The target was an XRE family transcriptional regulator from Burkholderiales.

Target sequence: MSRVSTPQVPKPEMPYPSLLGQVVKSERGHRGIDQASMAGFLGVSQSAYSRLESGDTTMNVWQLRLCATALGLSVSQLMAKVEVVARQIEGQGIEIVAERRTNPAAALIGLAILAAFLGS

Starting nanobody, numbered sequentially rather than by an antibody scheme: QVQLVESGGGSVQPGGSLRLSCVVSGYTSSILFTGWFRQVPGKGLEWVSGINPRNGISYYADSVKGRFTISQDNAKNTVYLQMNSLKPEDTAMYYCAAYGYSRSTRTYEWYWGKGTQVTVSS

Structure prediction before any mutation:
């Protein structure tokens, strides 16, 4: 216990593409839209769409606009929802980062915390 | 505010199994994530597995996937780590940890148990 201090323990983190993808997933689920339908709207395969939701691939700006449209939202409305969640998880000590770092535990812990927040 | 007590460590031969337990007490409603970390003397702390207490979803480091299973019994405030197919490289001090809110620092912090030793050798 005493040999491990706070700086040596991974701070939970959330890659921003993963945060965006999880919010899109949550909004899609609330509307009863399946991944195949979203993928068809975006013109990509369902597996490619699933990777956008997980943040394994980064959504480009056009794809962001198509996701917002499919959800019945403007881009500004979708991004406002993302930023509300961002502030919430930052309040829980989660560091938002540009992409996954080499420490997989930090991102997995951040995802677990975010998923519980969005799934209630 | 949060206390954790591990048990279940011991010595086994390669291929053996052990089940670790972690009893969590105190301000448990603030806990966002509970998990297991391990440390070999002279090395850094390695994350092993974790579980989100609200949705029950479990997570694993690649090195233990398929061999270890984390679970929880919320009625007993206990988290378990079932370790199967143990290897010599799994030898370490295993710590239970919880990520929860500390009213004294007004921040989210890791709370730690004292550890339980797991030794895998022939």
């Amino acid at each position: 216990m005493s040999r491990v201090s706070t700086p040596q323990v991974p701070k939970p983190e959330m890659p921003y593409p993963s945060l965006l993808g999880q919010v899109v997933k949550s909004e899609r689920g609330h509307r009863g839209i399946d991944q195949a339908s979203m993928a068809g709207f975006l013109g990509v395969s369902q597996s490619a769409y699933s990777r956008l939701e997980s943040g394994d691939t980064t959504m480009n700006v056009w794809q962001l606009r198509l996701c917002a449209t499919a959800l019945g939202l403007s881009v500004s409305q979708l991004m406002a929802k993302v930023e509300v969640v961002a502030r919430q998880i930052e309040g829980q000590g989660i560091e938002i980062v540009a992409e996954r770092r080499t420490n997989p535990a930090a991102a997995l812990i951040g995802l677990a915390i975010l998923a519980a927040f969005l799934g209630s | 505010q949060v206390q954790l007590v591990e048990s279940g460590g011991g010595s086994v031969q390669p291929g053996g199994s052990l089940r670790l337990s972690c009893v969590v007490s105190g301000y448990t409603s603030s806990i966002l994530f509970t998990g297991w970390f391990r440390q070999v003397p002279g090395k850094g702390l390695e994350w092993v597995s974790g579980i989100n207490p609200r949705n029950g979803i479990s997570y694993y480091a690649d090195s233990v996937k398929g061999r270890f299973t984390i679970s929880q019994d919320n009625a007993k405030n206990t988290v378990y780590l079932q370790m199967n197919s143990l290897k010599p490289e799994d030898t370490a001090m295993y710590y239970c940890a919880a990520y929860g809110y500390s009213r004294s620092t007004r921040t989210y912090e890791w709370y730690w148990g004292k550890g339980t030793q797991v030794t895998v050798s022939s």

Nothing was measured experimentally; all structures and binding effects are computational predictions.

## Candidate 1: position 108

The first candidate changed tyrosine 108 to threonine in the binder's CDR3, where the tyrosine had rested against target Gln92. Relative to the baseline, at this point the starting design, predicted binding was worse, and the change was discarded. No reliable pose emerged, but threonine may have been too short to replace the ring's contact.

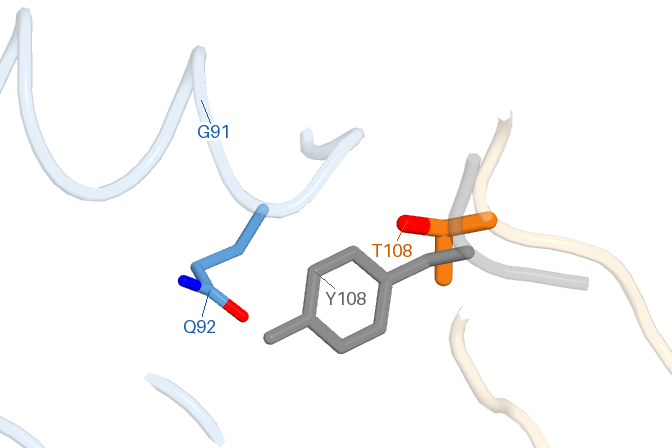
Tyrosine 108 to threonine beside target Gly91 and Gln92, with the old side chain gray, the new one orange and target residues blue. Only one of the repeated predictions is pictured each time, with dashes for its possible hydrogen bonds; the text counts only contacts that most of the models share.

## Candidate 2: position 59

In CDR2, changing tyrosine 59 to leucine replaced a ring that lay against target Ala112. The computed verdict was that this made little difference, so the baseline stood. The leucine's contacts were uncertain, although the result suggested that an aliphatic side chain could stand in for the ring.

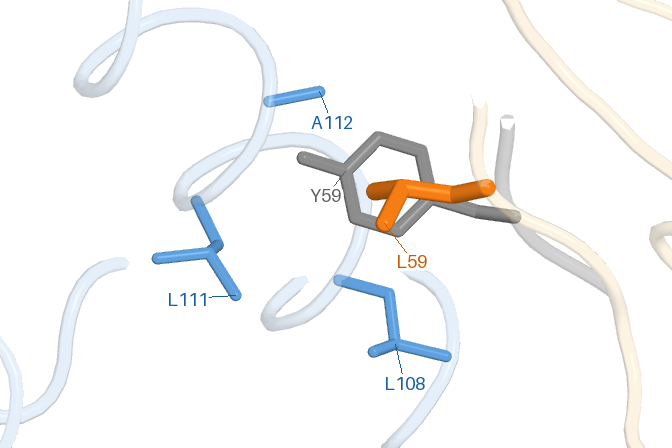
Tyrosine 59 to leucine, with target Leu108, Leu111 and Ala112.

## Candidate 3: positions 32, 59 and 108

This candidate combined leucine 32 to tyrosine in CDR1, tyrosine 59 to methionine and tyrosine 108 to asparagine. On the target, the leucine had touched Gln92 and Ile113, and the tyrosines Ala112 and Gln92, respectively. With these changes in place, the target was predicted to be engaged less well than by the baseline, which was kept. The complex could not be modelled with confidence, and no single change could be blamed.

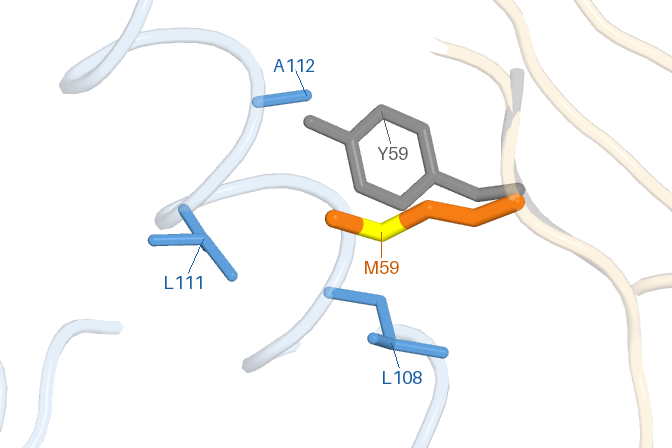
Tyrosine 59 to methionine, overlaid on the baseline pose, with target Leu108, Leu111 and Ala112.

## Candidate 4: positions 32, 52 and 99

The changes were leucine 32 to arginine, asparagine 52 to methionine in CDR2 and tyrosine 99 to tryptophan in CDR3. Leu32 had contacted target Gln92 and Ile113. Asn52 had hydrogen-bonded to the backbone of target Ala112 and touched Ala116, while Tyr99 had bonded to the backbone of target Gln92 and lain against Pro12 and Ile113. Predicted binding was impaired, and the set was dropped. Lost backbone hydrogen bonds or added bulk may have contributed, but no dependable pose showed this.

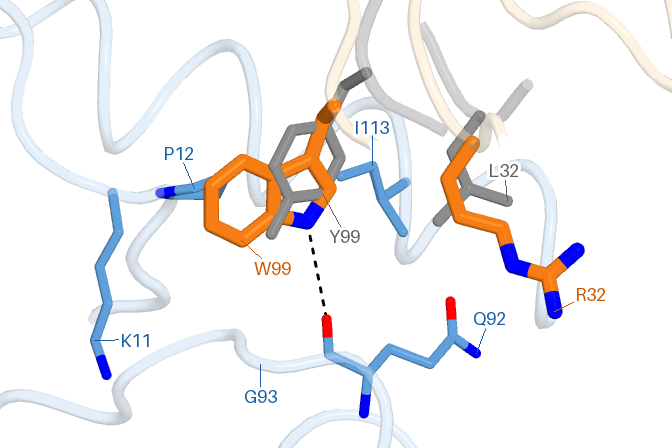
Tyrosine 99 to tryptophan and leucine 32 to arginine, with target Lys11, Pro12, Gln92, Gly93 and Ile113.

## Candidate 5: position 110

Changing tryptophan 110 to tyrosine altered a CDR3 residue that bridged target Val9 and Ile109. Against the baseline, predicted binding was roughly equivalent, so tryptophan stayed. The tyrosine kept target Val9 and exchanged Ile109 for Pro12, while binder Leu45 and Trp112 reached target Pro7. Gains along the target's N-terminal loop plausibly offset the lost helix contact.

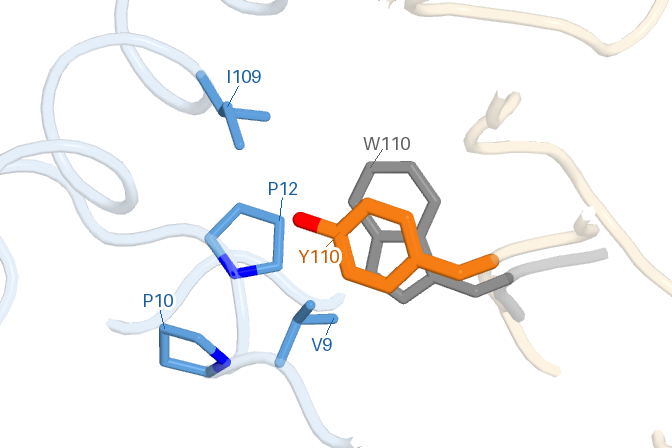
Tryptophan 110 to tyrosine, with target Val9, Pro10, Pro12 and Ile109.

## Candidate 6: position 57

The next change, isoleucine 57 to lysine, involved a CDR2 residue with no consistent target contact. It was computed to be beneficial, and this candidate became the baseline. Lys57 lay against target Ser120 and hydrogen-bonded to its backbone. Lysine's length and terminal amine probably allowed a polar contact that isoleucine could not make.

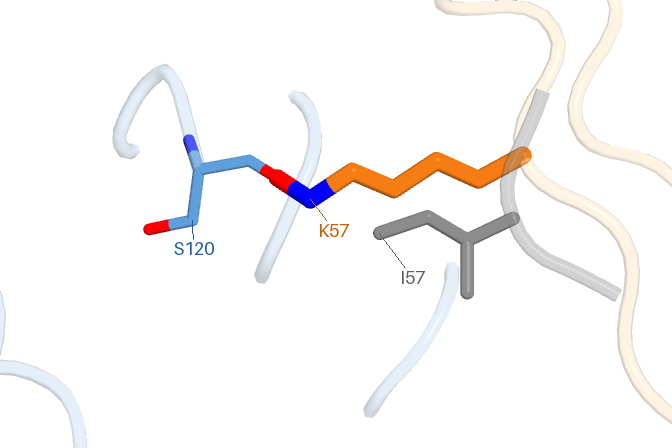
Isoleucine 57 to lysine, with target Ser120.

## Candidate 7: position 33

In CDR1, changing phenylalanine 33 to tyrosine added a hydroxyl to a ring seated on target Ile109 and Ala112. With tyrosine in place, modelled engagement was poorer than the baseline's, and phenylalanine was retained. The pose was uncertain, but burying a hydroxyl against this nonpolar helix face would probably be costly.

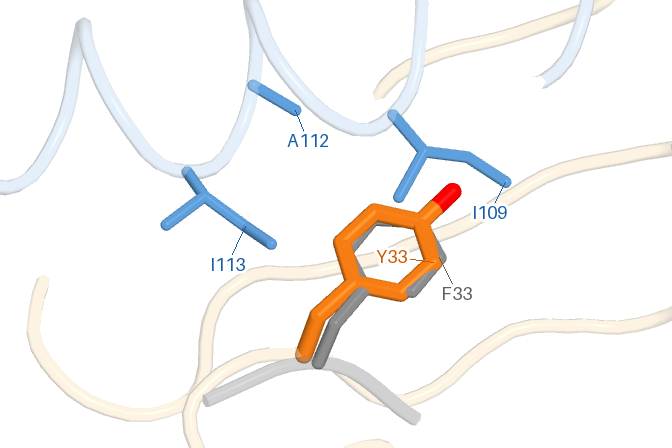
Phenylalanine 33 to tyrosine, with target Ile109, Ala112 and Ile113.

## Candidate 8: positions 52, 54 and 108

This candidate joined asparagine 52 to lysine and arginine 54 to leucine, both in CDR2, with tyrosine 108 to asparagine. The old residues had, respectively, hydrogen-bonded to the backbone of target Ala112, grazed Ala116 and rested on Gln92. Predicted binding was severely impaired, and the baseline remained. No trustworthy pose was obtained. A charge beside the nonpolar helix and loss of the Tyr108 ring were both possible causes.

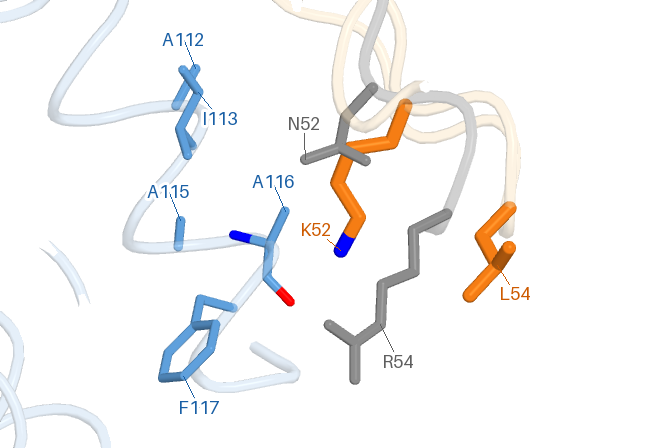
Asparagine 52 to lysine and arginine 54 to leucine, with target Ala112, Ile113, Ala115, Ala116 and Phe117.

## Candidate 9: position 52

Changing asparagine 52 to valine replaced the residue that hydrogen-bonded to the backbone of target Ala112. Compared with the baseline, predicted binding was far better, and valine was carried forward with Lys57. Val52 sat against target Ala112, binder Arg54 now touched target Ala116 and hydrogen-bonded to its backbone, and binder Tyr59 reached target Leu108. A compact hydrophobic side chain apparently suited this alanine-rich surface and may have let CDR2 settle closer.

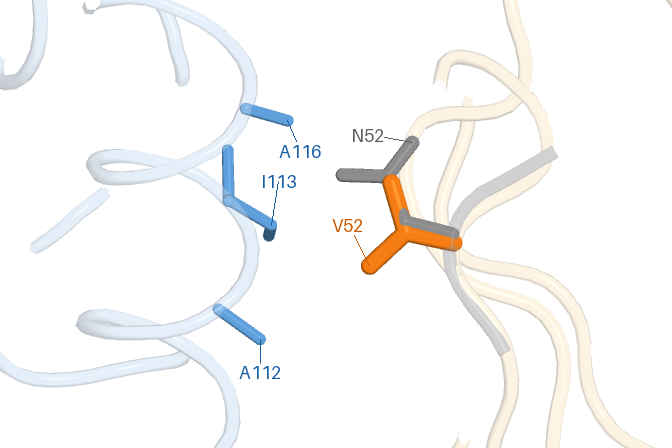
Asparagine 52 to valine, with target Ala112, Ile113 and Ala116.

## Candidate 10: position 54

The change of arginine 54 to lysine kept the charge of a residue that touched target Ala116 and bonded to its backbone. The predicted effect was negligible, and arginine remained. Lys54 still contacted the alanine but made no hydrogen bond, suggesting that the bond contributed little.

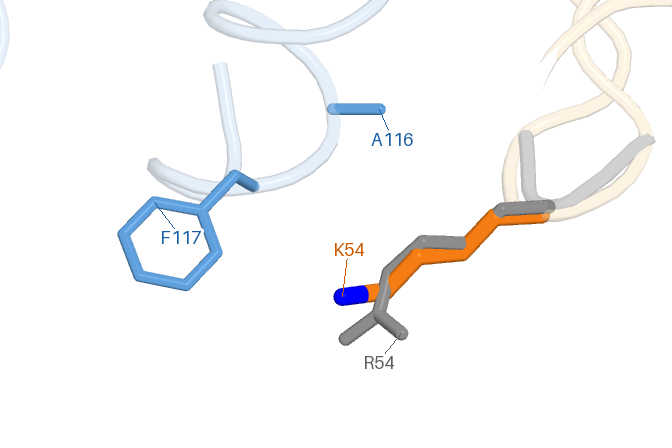
Arginine 54 to lysine, with target Ala116 and Phe117.

## Candidate 11: positions 54, 59 and 110

Three earlier changes were combined: arginine 54 to lysine, tyrosine 59 to leucine and tryptophan 110 to tyrosine. On the target, the arginine had engaged Ala116, the tyrosine Leu108 and Ala112, and the tryptophan Val9 and Ile109. With all three in place, the target was predicted to be engaged better than by the baseline, and all were adopted.

Lys54 touched target Ala116, Leu59 met target Ile109 and Ala112, and Tyr110 lay against target Val9 and Pro12. Binder Tyr99 gained target Lys11, while binder Phe33 lost target Ala112. Each change had been about neutral alone, though two were tested on the starting design, so the gain may have depended on their combination or on the already altered CDR2.

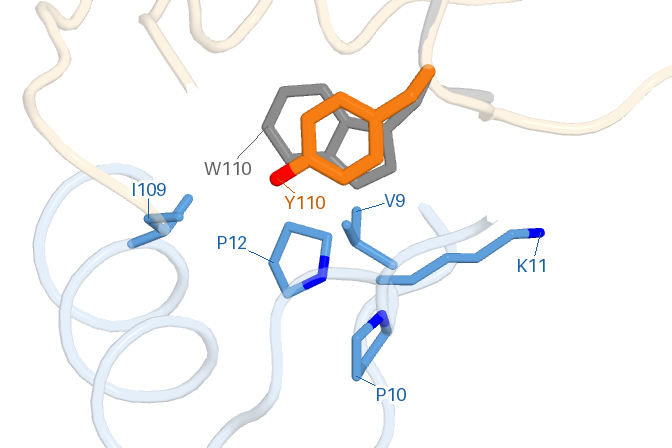
Tryptophan 110 to tyrosine, with target Val9 through Pro12 and Ile109.

## Candidate 12: position 32

Changing leucine 32 to glutamate replaced a side chain lying against target Gln92 and Ile113. In predicted binding, this variant was greatly impaired, and it was rejected. Glu32 hydrogen-bonded to target Gln92 and still touched Ile113, while binder Tyr99 lost target Lys11. The new bond probably could not repay the cost of stripping water from a carboxylate beside isoleucine.

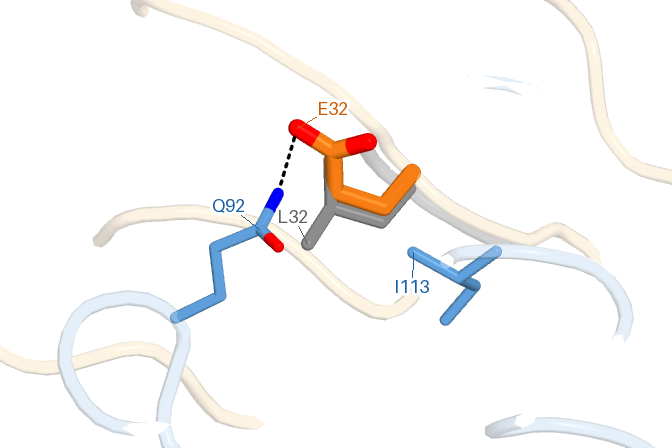
Leucine 32 to glutamate, with target Gln92 and Ile113.

## Candidate 13: positions 59, 108 and 110

The changes were leucine 59 to valine, tyrosine 108 to arginine and tyrosine 110 to asparagine. Leu59 had touched target Ile109 and Ala112, and Tyr110 target Val9 and Pro12. Tyr108 had covered target Gly91 and Gln92, its backbone hydrogen-bonding to target Lys11. The prediction was far worse than for the baseline, which was kept. New contacts could not be assigned, but removing two rings and shortening the leucine plausibly sacrificed much of the packing surface.

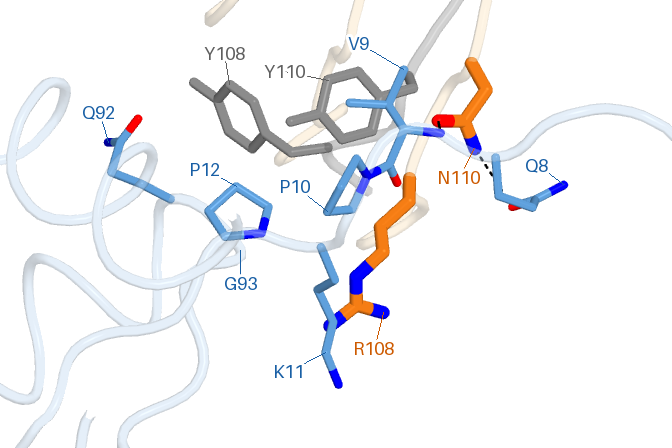
Tyrosine 108 to arginine and tyrosine 110 to asparagine, with target Gln8 through Pro12, Gln92 and Gly93.

## Candidate 14: positions 54, 57 and 59

Three starting residues were restored by changing lysine 54 to arginine, lysine 57 to isoleucine and leucine 59 to tyrosine. Lys54 had touched target Ala116 and Leu59 target Ile109 and Ala112, whereas Lys57 no longer had a consistent contact. The computed verdict was strongly detrimental, and the baseline stood.

Arg54 only grazed target Ala116 and Phe117, Ile57 scarcely reached target Ser120, and Tyr59 kept only target Ala112. Binder Trp47 lost target Ile109, and binder Phe33 regained target Ala112. Binder Tyr99 gained target Ile113 but lost Lys11 and a hydrogen bond to the Gly93 backbone. These scattered differences suggested that the CDR2 residues jointly influenced how the whole binder sat, although the contacts did not fully explain so large an effect.

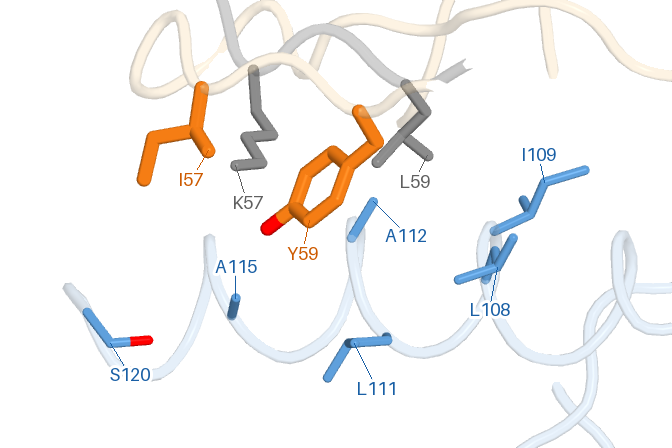
Leucine 59 to tyrosine and lysine 57 to isoleucine, with target residues including Leu108, Ile109, Ala112 and Ser120.

## Candidate 15: positions 33, 99 and 108

This candidate combined phenylalanine 33 to leucine, tyrosine 99 to leucine and tyrosine 108 to phenylalanine. Phe33 had rested on target Ile109 and Ile113. Tyr99 had touched target Lys11 and Pro12 and hydrogen-bonded to the Gln92 and Gly93 backbones, while Tyr108 had engaged target Lys11, Gly91 and Gln92. With these changes, the target was predicted to be engaged far less well than by the baseline, and none was kept. No reliable pose emerged. Losing Tyr99's hydrogen bonds was one possible cause, inseparable here from the other changes.

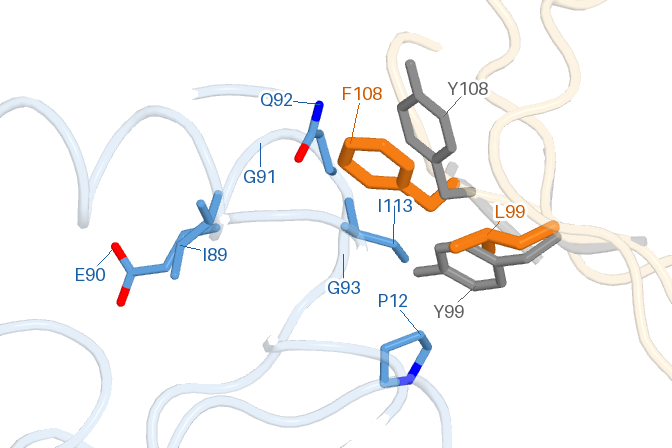
Tyrosine 108 to phenylalanine and tyrosine 99 to leucine, overlaid on the baseline pose, with target Pro12, Ile89 through Gly93 and Ile113.

## The resulting design

Candidate 11 was the best overall, with far better predicted binding than the start and an interface modelled with moderate confidence. It carried asparagine 52 to valine, arginine 54 to lysine, isoleucine 57 to lysine, tyrosine 59 to leucine and tryptophan 110 to tyrosine.

Final sequence: QVQLVESGGGSVQPGGSLRLSCVVSGYTSSILFTGWFRQVPGKGLEWVSGIVPKNGKSLYADSVKGRFTISQDNAKNTVYLQMNSLKPEDTAMYYCAAYGYSRSTRTYEYYWGKGTQVTVSS

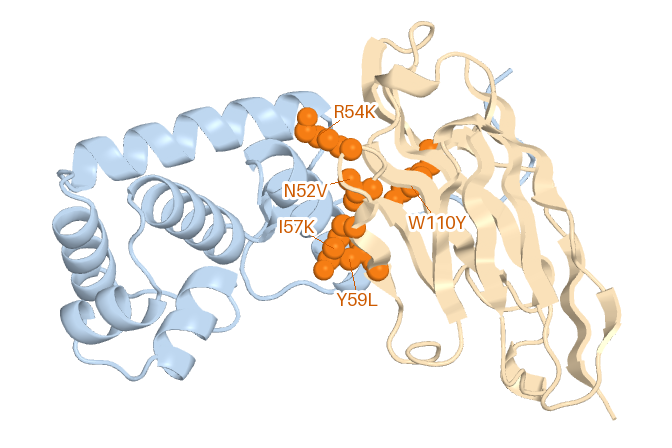
The final complex, with the target pale blue, the binder pale orange and side chains differing from the start as orange spheres.

Against the target helix bearing Ile109, Ala112 and Ile113, the predictions favored nonpolar binder residues: Leu32, Phe33, Leu59 and especially the compact Val52, with framework Trp47 alongside. Against the target loops spanning Val9 to Pro12 and Gly91 to Gly93, they favored aromatic binder residues: Tyr99, which combined packing with hydrogen bonds to the target backbone, Tyr108 and Tyr110. Framework Phe37, Gln39, Leu45 and Trp112 also met the N-terminal loop but were never varied. Lysine was preferred at peripheral binder position 57, whereas Lys54, Leu59 and Tyr110 showed a benefit only as a group.

The predictions disfavored a carboxylate at binder position 32, a ring hydroxyl at 33 and a small polar residue at 108. Less certainly, because the evidence came from combined changes, they also disfavored long side chains at 52 and loss of the rings at 99 and 110.